# Mutating a nanobody against a Paraburkholderia DUF2950 protein

The starting design was a 126-residue nanobody modelled against a DUF2950 domain-containing protein from Paraburkholderia, possibly a single domain of it. All structures and binding effects described here were computed, and none was measured.

Target sequence: MMGQDASPDDAYHGYHYRILSAQGPHAPGGARSYVQQDMLTEGFALIAWPADYGKTGLTTFIVNQDGQLYQKNLGRQTARVAESIRSFDPDSSWQNVVP

Starting nanobody: QVQLVESGGGLVQAGGSLRLSCAVSGRTSSIIILGWFRQAPGKEREFVAGIEVATDSIYVADSAKGRFTISRDNAKNSVYLQMDSLKPEDTALYYCAALLLFRRPGTGVPVLAFYWGQGTQVTVSS

This is the structural model for those sequences.
């Protein structure tokens, strides 16, 4: 069954994730919303962060629909910081990740 | 860690319909988003439609809104793109894609990655 392990309330392989509805100035194409008329019609991105920082992971990930992946260690306040991140905005503090 | 095999492409007249299918195998329980992209010659790959599998939330690009419908069949591990009212500008190689979140075997390092199929050609003649 596809996605059977995924749940909004459960940590997915020790990580939480959320769809991002915008990108910032450091993304390809510059700052823009992915939302039109309350729907994600212009693209999407995603943030994933450790459910239990230090135990299930140290790094937070962001990825856009083109597969451009970045990582950053947000520190002990990872959940709070990740929950405040609203856009795919890979400035120089994020490290590009080649799979 | 997943295999994506598209089918259903072909040549169709403008105004016609096609239904694309994507058979998904491998580590399918790790899929977060499953969807369709397309790439016309000389253009960048663009998003067409997607489903977030945990919520069944559907995302459809403006160019396809009202004409294309994405659906899935969990029992068959398949995703479909029903394309109606086709236009010549819909001509492209259509890719099935999956975004996975999983842990790398051996190390346990978390991985977030897109996987892509080989694509199926759709050609719409005027």
């Amino acid at each position: 069954m596809m996605g059977q392990d995924a749940s909004p309330d459960d940590a997915y392989h020790g990580y939480h994730y959320r769809i991002l509805s915008a990108q910032g100035p450091h993304a390809p194409g510059g700052a823009r919303s992915y939302v039109q008329q309350d729907m994600l019609t212009e693209g999407f991105a995603l943030i994933a962060w450790p459910a239990d920082y230090g135990k299930t992971g140290l790094t937070t990930f962001i990825v856009n629909q083109d597969g451009q992946l970045y990582q950053k260690n947000l520190g002990r306040q990872t959940a709070r910081v990740a929950e405040s991140i609203r856009s795919f905005d890979p400035d120089s503090s994020w490290q590009n990740v080649v799979p | 860690q997943v295999q994506l095999v598209e089918s259903g492409g072909g040549l169709v007249q403008a105004g016609g319909s096609l239904r694309l299918s994507c058979a998904v195998s491998g580590r399918t329980s790790s899929i977060i988003i499953l969807g369709w992209f397309r790439q016309a010659p000389g253009k960048e790959r663009e998003f067409v439609a997607g489903i977030e599998v945990a919520t069944d939330s559907i995302y459809v690009a403006d160019s396809a809104k009202g004409r294309f419908t994405i659906s899935r069949d969990n029992a068959k591990n398949s995703v479909y793109l029903q394309m109606d009212s086709l236009k010549p500008e819909d001509t492209a190689l259509y890719y099935c894609a999956a975004l996975l979140l999983f842990r790398r075997p051996g190390t346990g390092v978390p991985v977030l990655a897109f996987y892509w199929g080989q694509g199926t050609q759709v050609t719409v003649s005027s």

The nanobody's binding loops, CDR1 to CDR3, covered a largely hydrophobic face formed by the target's strands. Binder Ile32, Leu99, Leu112 and Phe114 lay over a patch that included target Tyr17, Phe44, Leu46 and Val63. Nearby, CDR1 hydrogen-bonded to the target's helical Tyr12, and binder Arg103 to the backbone of target His13 and Thr56. The framework reached the target loop around Thr41.

## Serine 30 to histidine and leucine 101 to tyrosine

Predicted affinity was far lower than the starting design's with histidine in CDR1 and tyrosine in CDR3. Both original residues had met target Tyr12, Ser30 through a backbone hydrogen bond and Leu101 through packing. The variant could not be placed reliably, so crowding by the larger rings is only a possible explanation.

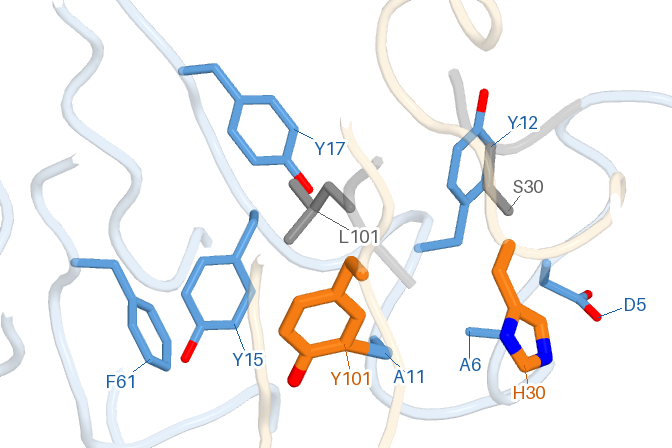
Serine 30 to histidine and leucine 101 to tyrosine, with old side chains gray, new ones orange, and target residues including Tyr12 and Tyr15 blue. Dashes in these pictures mark polar contacts in a single prediction; the description keeps to bonds found in a majority of the models.

## Alanine 54 to leucine and phenylalanine 114 to aspartate

This CDR2 and CDR3 pair came out behind the starting design in the prediction. Position 54 traded target Ala6 for Tyr12 and Tyr17. Phe114 had rested against target Phe44, Val63, Gln65 and Gly67, whereas aspartate only grazed Gly67. The nanobody also shifted, losing contacts with target Met2 and Gly3. A carboxylate probably suited the hydrophobic patch poorly, though neither mutation was tested alone.

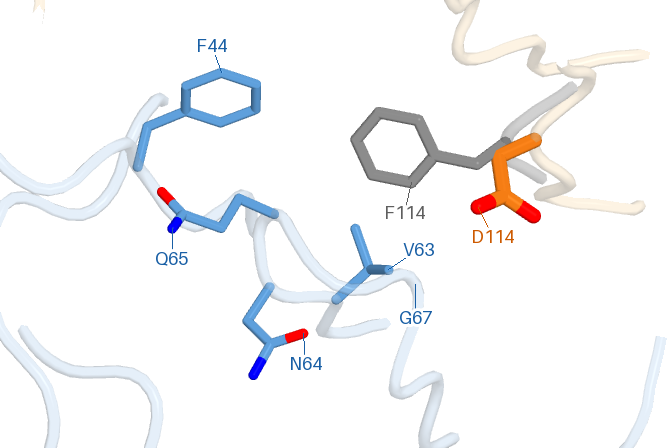
Phenylalanine 114 to aspartate, with target Phe44, Val63, Gln65 and Gly67.

## Serine 29 to isoleucine and arginine 103 to valine

Predicted binding was reduced by these hydrophobic replacements in CDR1 and CDR3, and the starting design stood. Ser29 had hydrogen-bonded to target Asp5 and Tyr12, and Arg103 to the target backbone. Neither new side chain can form hydrogen bonds, a plausible cost, but no dependable model of the complex emerged.

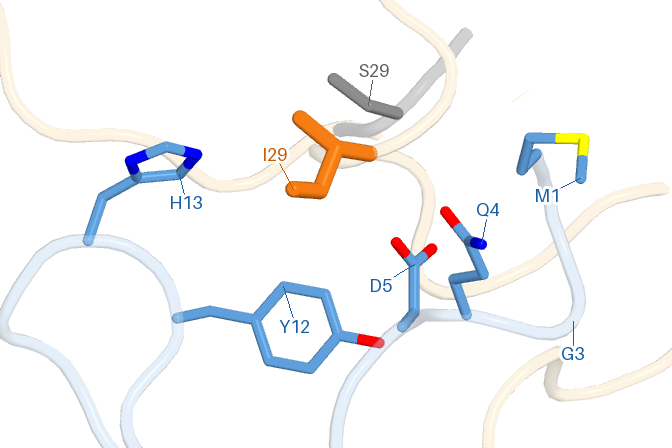
Serine 29 to isoleucine, with target Asp5, Tyr12 and His13.

## Tyrosine 59 to isoleucine

Predicted affinity increased with isoleucine at this CDR2 position, and the variant became the best design so far. Tyrosine had leaned on target Leu40, while isoleucine reached both Leu40 and Phe44. A branched aliphatic side chain probably fitted this hydrophobic pair better. Elsewhere, binder Lys65 gained contact with target Thr41, while binder Ile32 and Phe114 lost target Leu46 and Phe44, respectively.

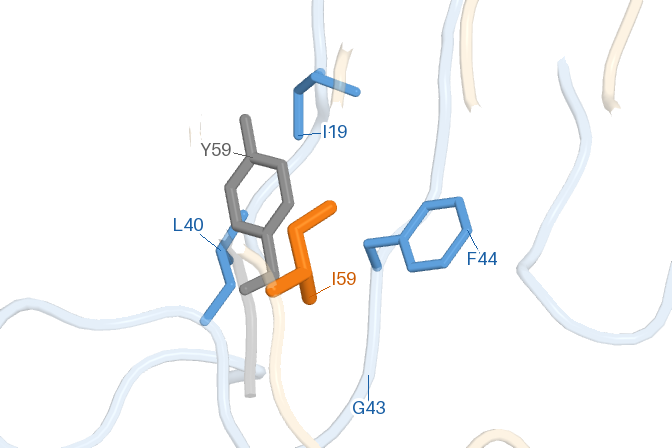
Tyrosine 59 to isoleucine, with target Leu40 and Phe44.

## Isoleucine 31 to threonine

Threonine in CDR1 was computed to be favorable and was carried forward. Isoleucine had only brushed target Gly3, Ala6 and Tyr12, but the backbone of Thr31 hydrogen-bonded to Tyr12. Binder Ile32 gained packing against target Tyr12 and Leu46, and binder Glu52 a hydrogen bond to target Tyr17, although binder Ser29 lost its bond to target Asp5. The smaller, polar residue may have let the loop settle more closely.

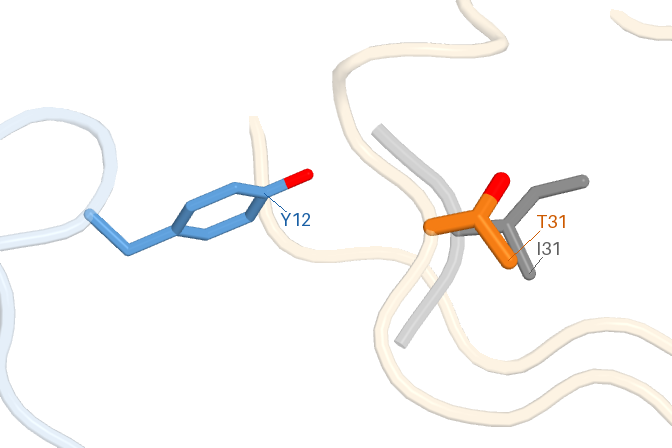
Isoleucine 31 to threonine, with target Tyr12.

## Serine 30 to asparagine

With asparagine in CDR1, predicted affinity was lower than for the best design so far. The new residue kept serine's hydrogen bonds to target Tyr12 and His13 and added packing against His13, so the local contacts do not explain the result. Elsewhere, binder Lys65 lost its hydrogen bond to target Gln37.

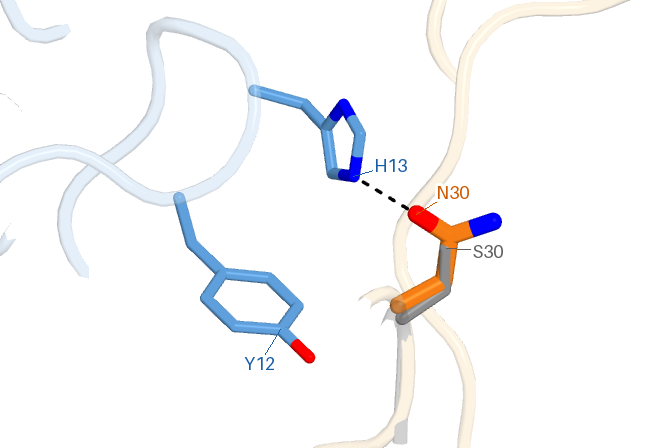
Serine 30 to asparagine, with target Tyr12 and His13.

## Isoleucine 32 to phenylalanine and leucine 112 to isoleucine

Predicted affinity decreased sharply with this CDR1 and CDR3 pair. Ile32 had nestled against target Tyr12, Tyr17 and Leu46, and Leu112 against target Leu46, Phe61, Val63 and Leu69. The variant's position on the target was uncertain. Both replacements were hydrophobic, which suggests that size or branching mattered at one or both sites.

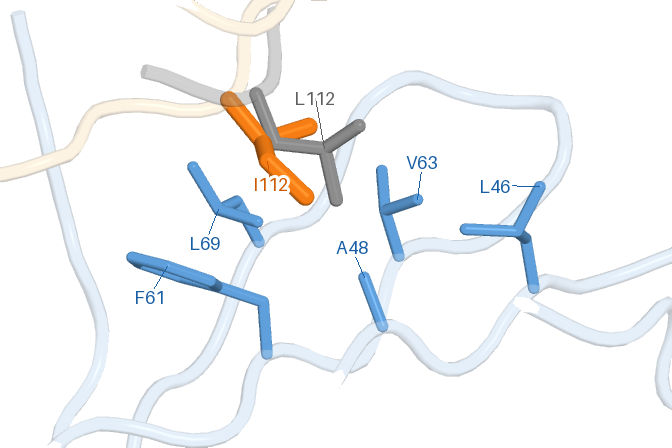
Leucine 112 to isoleucine, with target Leu46, Phe61, Val63 and Leu69.

## Isoleucine 58 to leucine and phenylalanine 102 to serine

The variant came out ahead in the prediction, and both mutations were kept. Position 58 in CDR2 had no lasting target contact before or after, and position 102 in CDR3 still only skimmed target His13. Binder Leu101 exchanged target Tyr12 for His13, while binder Ser30 and Leu112 lost contacts. These changes offer no clear explanation for the gain.

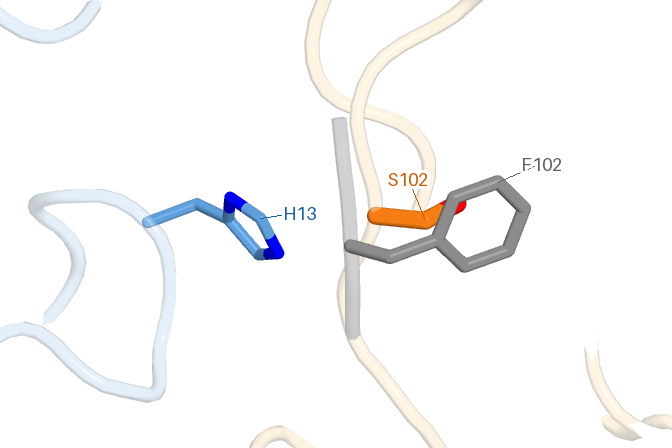
Phenylalanine 102 to serine, with target His13.

## Leucine 101 to phenylalanine and leucine 112 to aspartate

Together these CDR3 mutations were computed to be highly unfavorable. Leu101 had contacted target His13 and Tyr15, and Leu112 target Phe61, Val63 and Leu69. Burying aspartate among such nonpolar residues would be costly, but with paired mutations and no trustworthy binding geometry, that cause remains an inference.

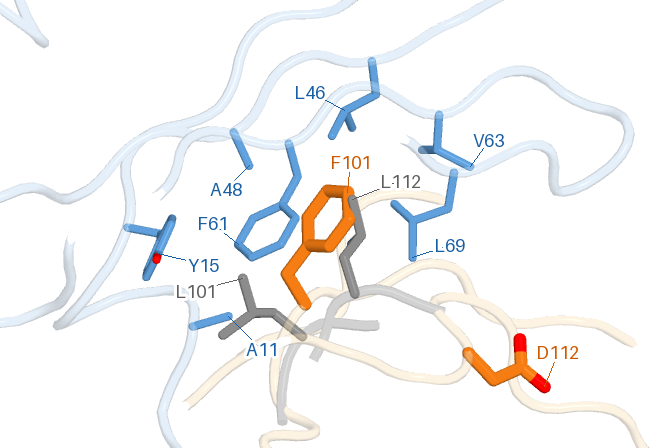
Leucine 101 to phenylalanine and leucine 112 to aspartate, with target Tyr15, Phe61, Val63 and Leu69.

## Glutamate 52 to valine

Valine at this CDR2 position greatly reduced predicted binding. Glutamate had both lain against target Tyr17 and hydrogen-bonded to it, whereas valine touched target Ile19 instead. A carboxylate is a good acceptor for a tyrosine hydroxyl, and a small hydrophobic contact apparently could not replace that pairing.

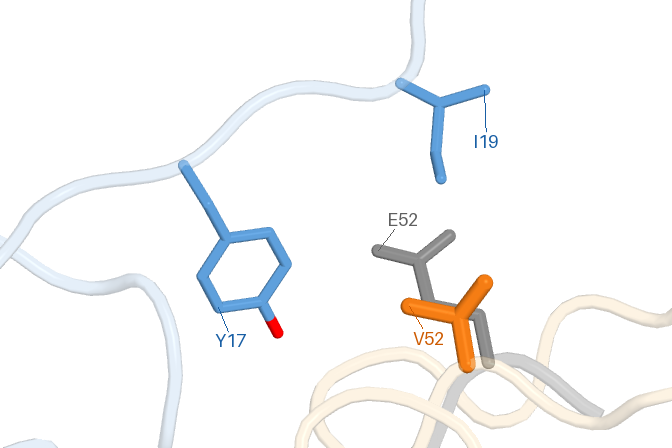
Glutamate 52 to valine, with target Tyr17 and Ile19.

## Leucine 99 to valine

Shortening this CDR3 side chain to valine left predicted affinity much lower. Leucine had reached target Leu46 and Val63, while valine scarcely met Leu46. New contacts elsewhere, including a backbone hydrogen bond between binder Val60 and target Leu40, did not compensate. Valine was probably too short to fill the space over the strands.

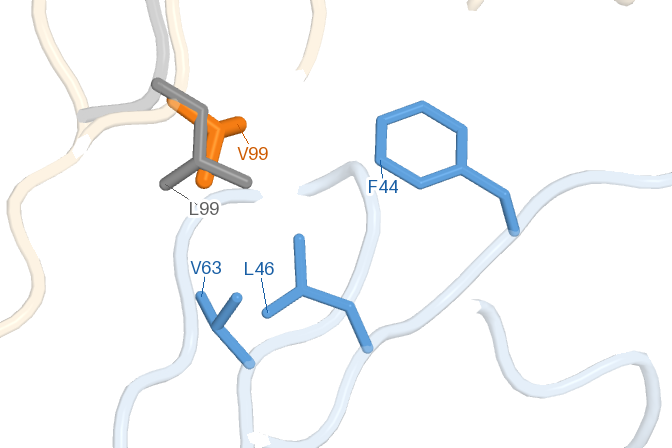
Leucine 99 to valine, with target Phe44, Leu46 and Val63.

## Arginine 103 to leucine

With leucine at this CDR3 site, the variant fell far behind in the prediction. Arginine had rested on target His13 and hydrogen-bonded to the backbone of target His13 and Thr56, but leucine made no persistent contact. Arginine's reach and its ability to donate hydrogen bonds to backbone carbonyls likely suited these target loops.

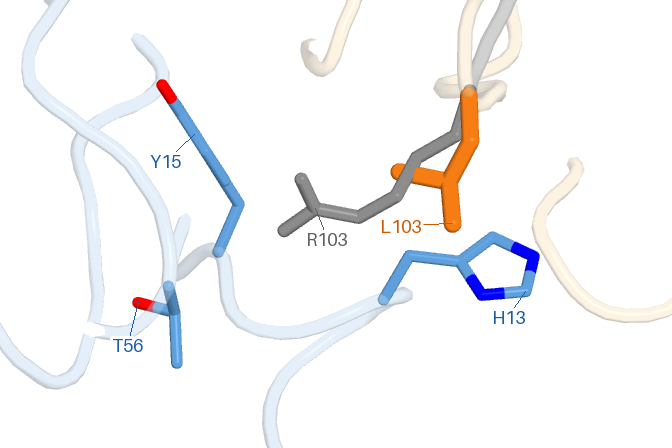
Arginine 103 to leucine, with target His13, Tyr15 and Thr56.

## Leucine 100 to arginine and proline 110 to valine

Predicted binding was improved by this CDR3 pair, and both joined the best design so far. Neither residue at position 100 engaged the target steadily. Pro110 had contacted target Tyr15 and Phe61, while valine met His13 and Tyr15. Binder Leu101 exchanged target His13 for Tyr12 and Ala48, binder Glu52 gained target Ile19, and binder Arg103 lost its bond to target Thr56. Removing proline's rigid ring may have let the loop repack, but the credit cannot be divided between the mutations.

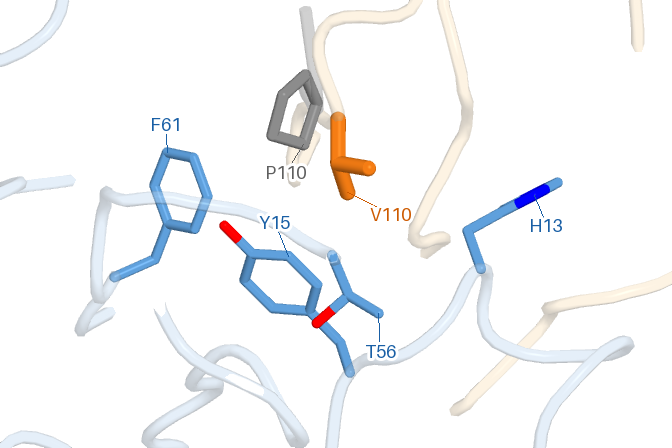
Proline 110 to valine, with target His13, Tyr15 and Phe61.

## Leucine 99 to phenylalanine

Predicted affinity decreased steeply with phenylalanine in this part of CDR3. Leucine by then contacted only target Val63, and the ring added Leu46. Binder Arg103 regained target Thr56, while binder Leu101 lost target Ala48. The contacts alone hardly explain so large a drop. Taken with the valine variant, it suggests a space fitted to leucine's size and shape.

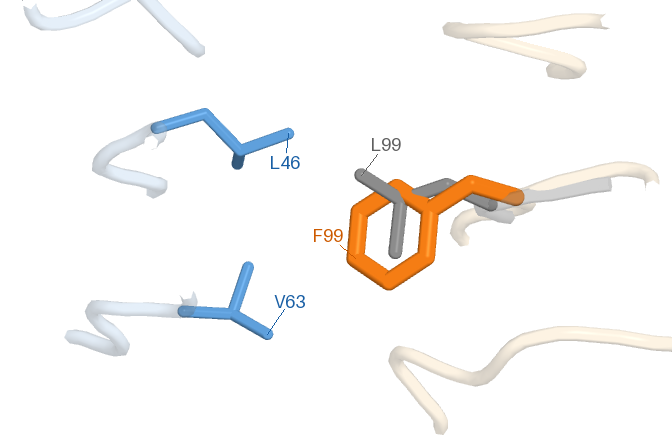
Leucine 99 to phenylalanine, with target Leu46 and Val63.

## Serine 30 to alanine and phenylalanine 114 to glutamate

This CDR1 and CDR3 combination was computed to be strongly unfavorable. Alanine stayed against target Tyr12 but lacked serine's backbone hydrogen bond with target Ala11, and glutamate kept only a trace of phenylalanine's contact with target Gly67. Binder Thr31, Leu99 and Leu101 also lost contacts. As with aspartate earlier, an acid at 114 is a suspect, though its effect was not isolated.

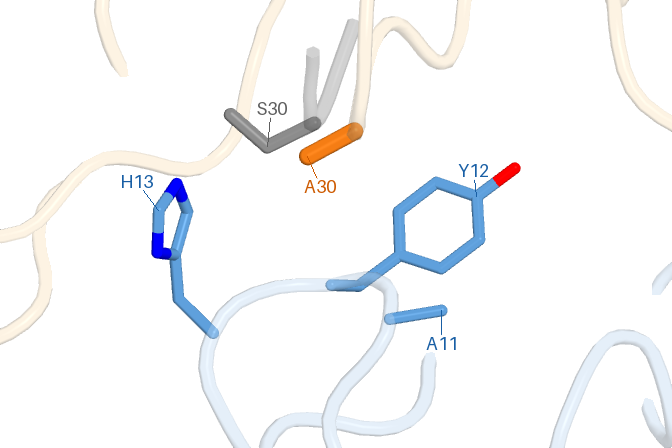
Serine 30 to alanine, with target Ala11, Tyr12 and His13.

## Threonine 31 to isoleucine and serine 102 to phenylalanine

Restoring these starting residues in CDR1 and CDR3 made predicted affinity far lower. Position 31 lost its backbone hydrogen bond to target Tyr12, and position 102 remained at the fringe of target His13. Among other rearrangements, binder Ser30, Leu101 and Leu112 lost packing. The result agreed with the earlier gain from Thr31 alone, but left the contribution of Ser102 unresolved.

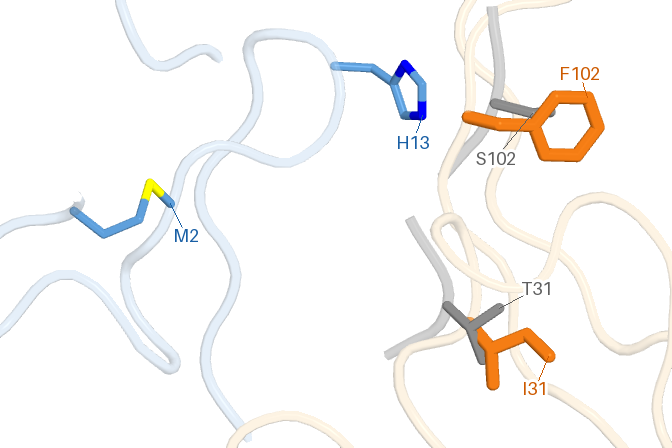
Threonine 31 to isoleucine and serine 102 to phenylalanine, with target Met2 and His13.

## Serine 30 to aspartate and arginine 104 to proline

Predicted binding was essentially unchanged by this pair, which was not adopted. In CDR1, aspartate replaced serine's contacts to target Ala11 and Tyr12 with a hydrogen bond to target His13, perhaps an even trade. Position 104 in CDR3 made no stable target contact as either residue.

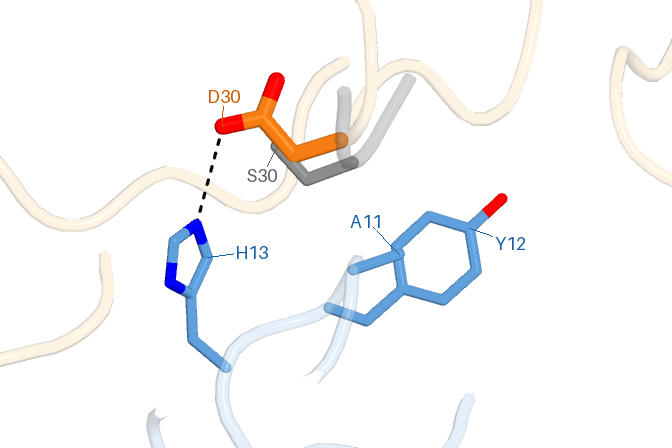
Serine 30 to aspartate, with target Ala11, Tyr12 and His13.

## The final design and what the target favors

The overall best design carried isoleucine 31 to threonine, isoleucine 58 to leucine, tyrosine 59 to isoleucine, leucine 100 to arginine, phenylalanine 102 to serine and proline 110 to valine. Its predicted affinity was far higher than the starting design's, and its interface was modelled with confidence.

Final nanobody: QVQLVESGGGLVQAGGSLRLSCAVSGRTSSTIILGWFRQAPGKEREFVAGIEVATDSLIVADSAKGRFTISRDNAKNSVYLQMDSLKPEDTALYYCAALRLSRRPGTGVVVLAFYWGQGTQVTVSS

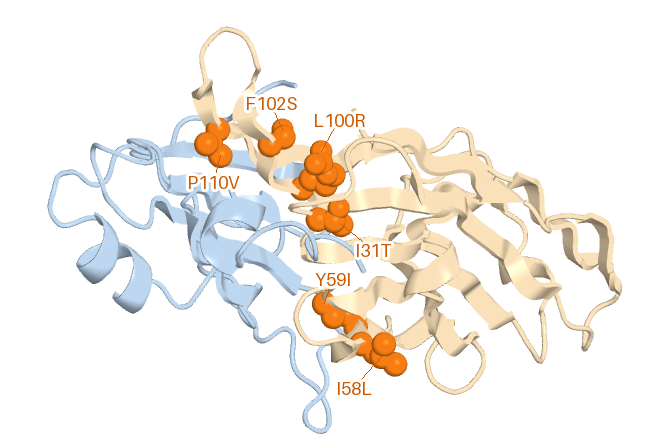
The final complex, with the target pale blue, the binder pale orange, and side chains that differ from the start as orange spheres.

The predictions favored closely fitted aliphatic side chains over the target's strands. Binder Ile32, Leu99 and Leu112 covered the patch around target Leu46 and Val63, binder Ile59 bridged target Leu40 and Phe44, and binder Leu101 and Val110 met target Tyr15. Around this core they favored specific polar residues: threonine at 31, with its backbone bonded to target Tyr12, glutamate at 52 for target Tyr17, and arginine at 103 for the backbone of target His13.

They disfavored hydrophobic replacements for binder Glu52 or Arg103, and either shrinking or enlarging Leu99. On the weaker evidence of paired mutations, they also argued against aromatic rings at binder positions 32 and 101, and against acids at 112 and 114.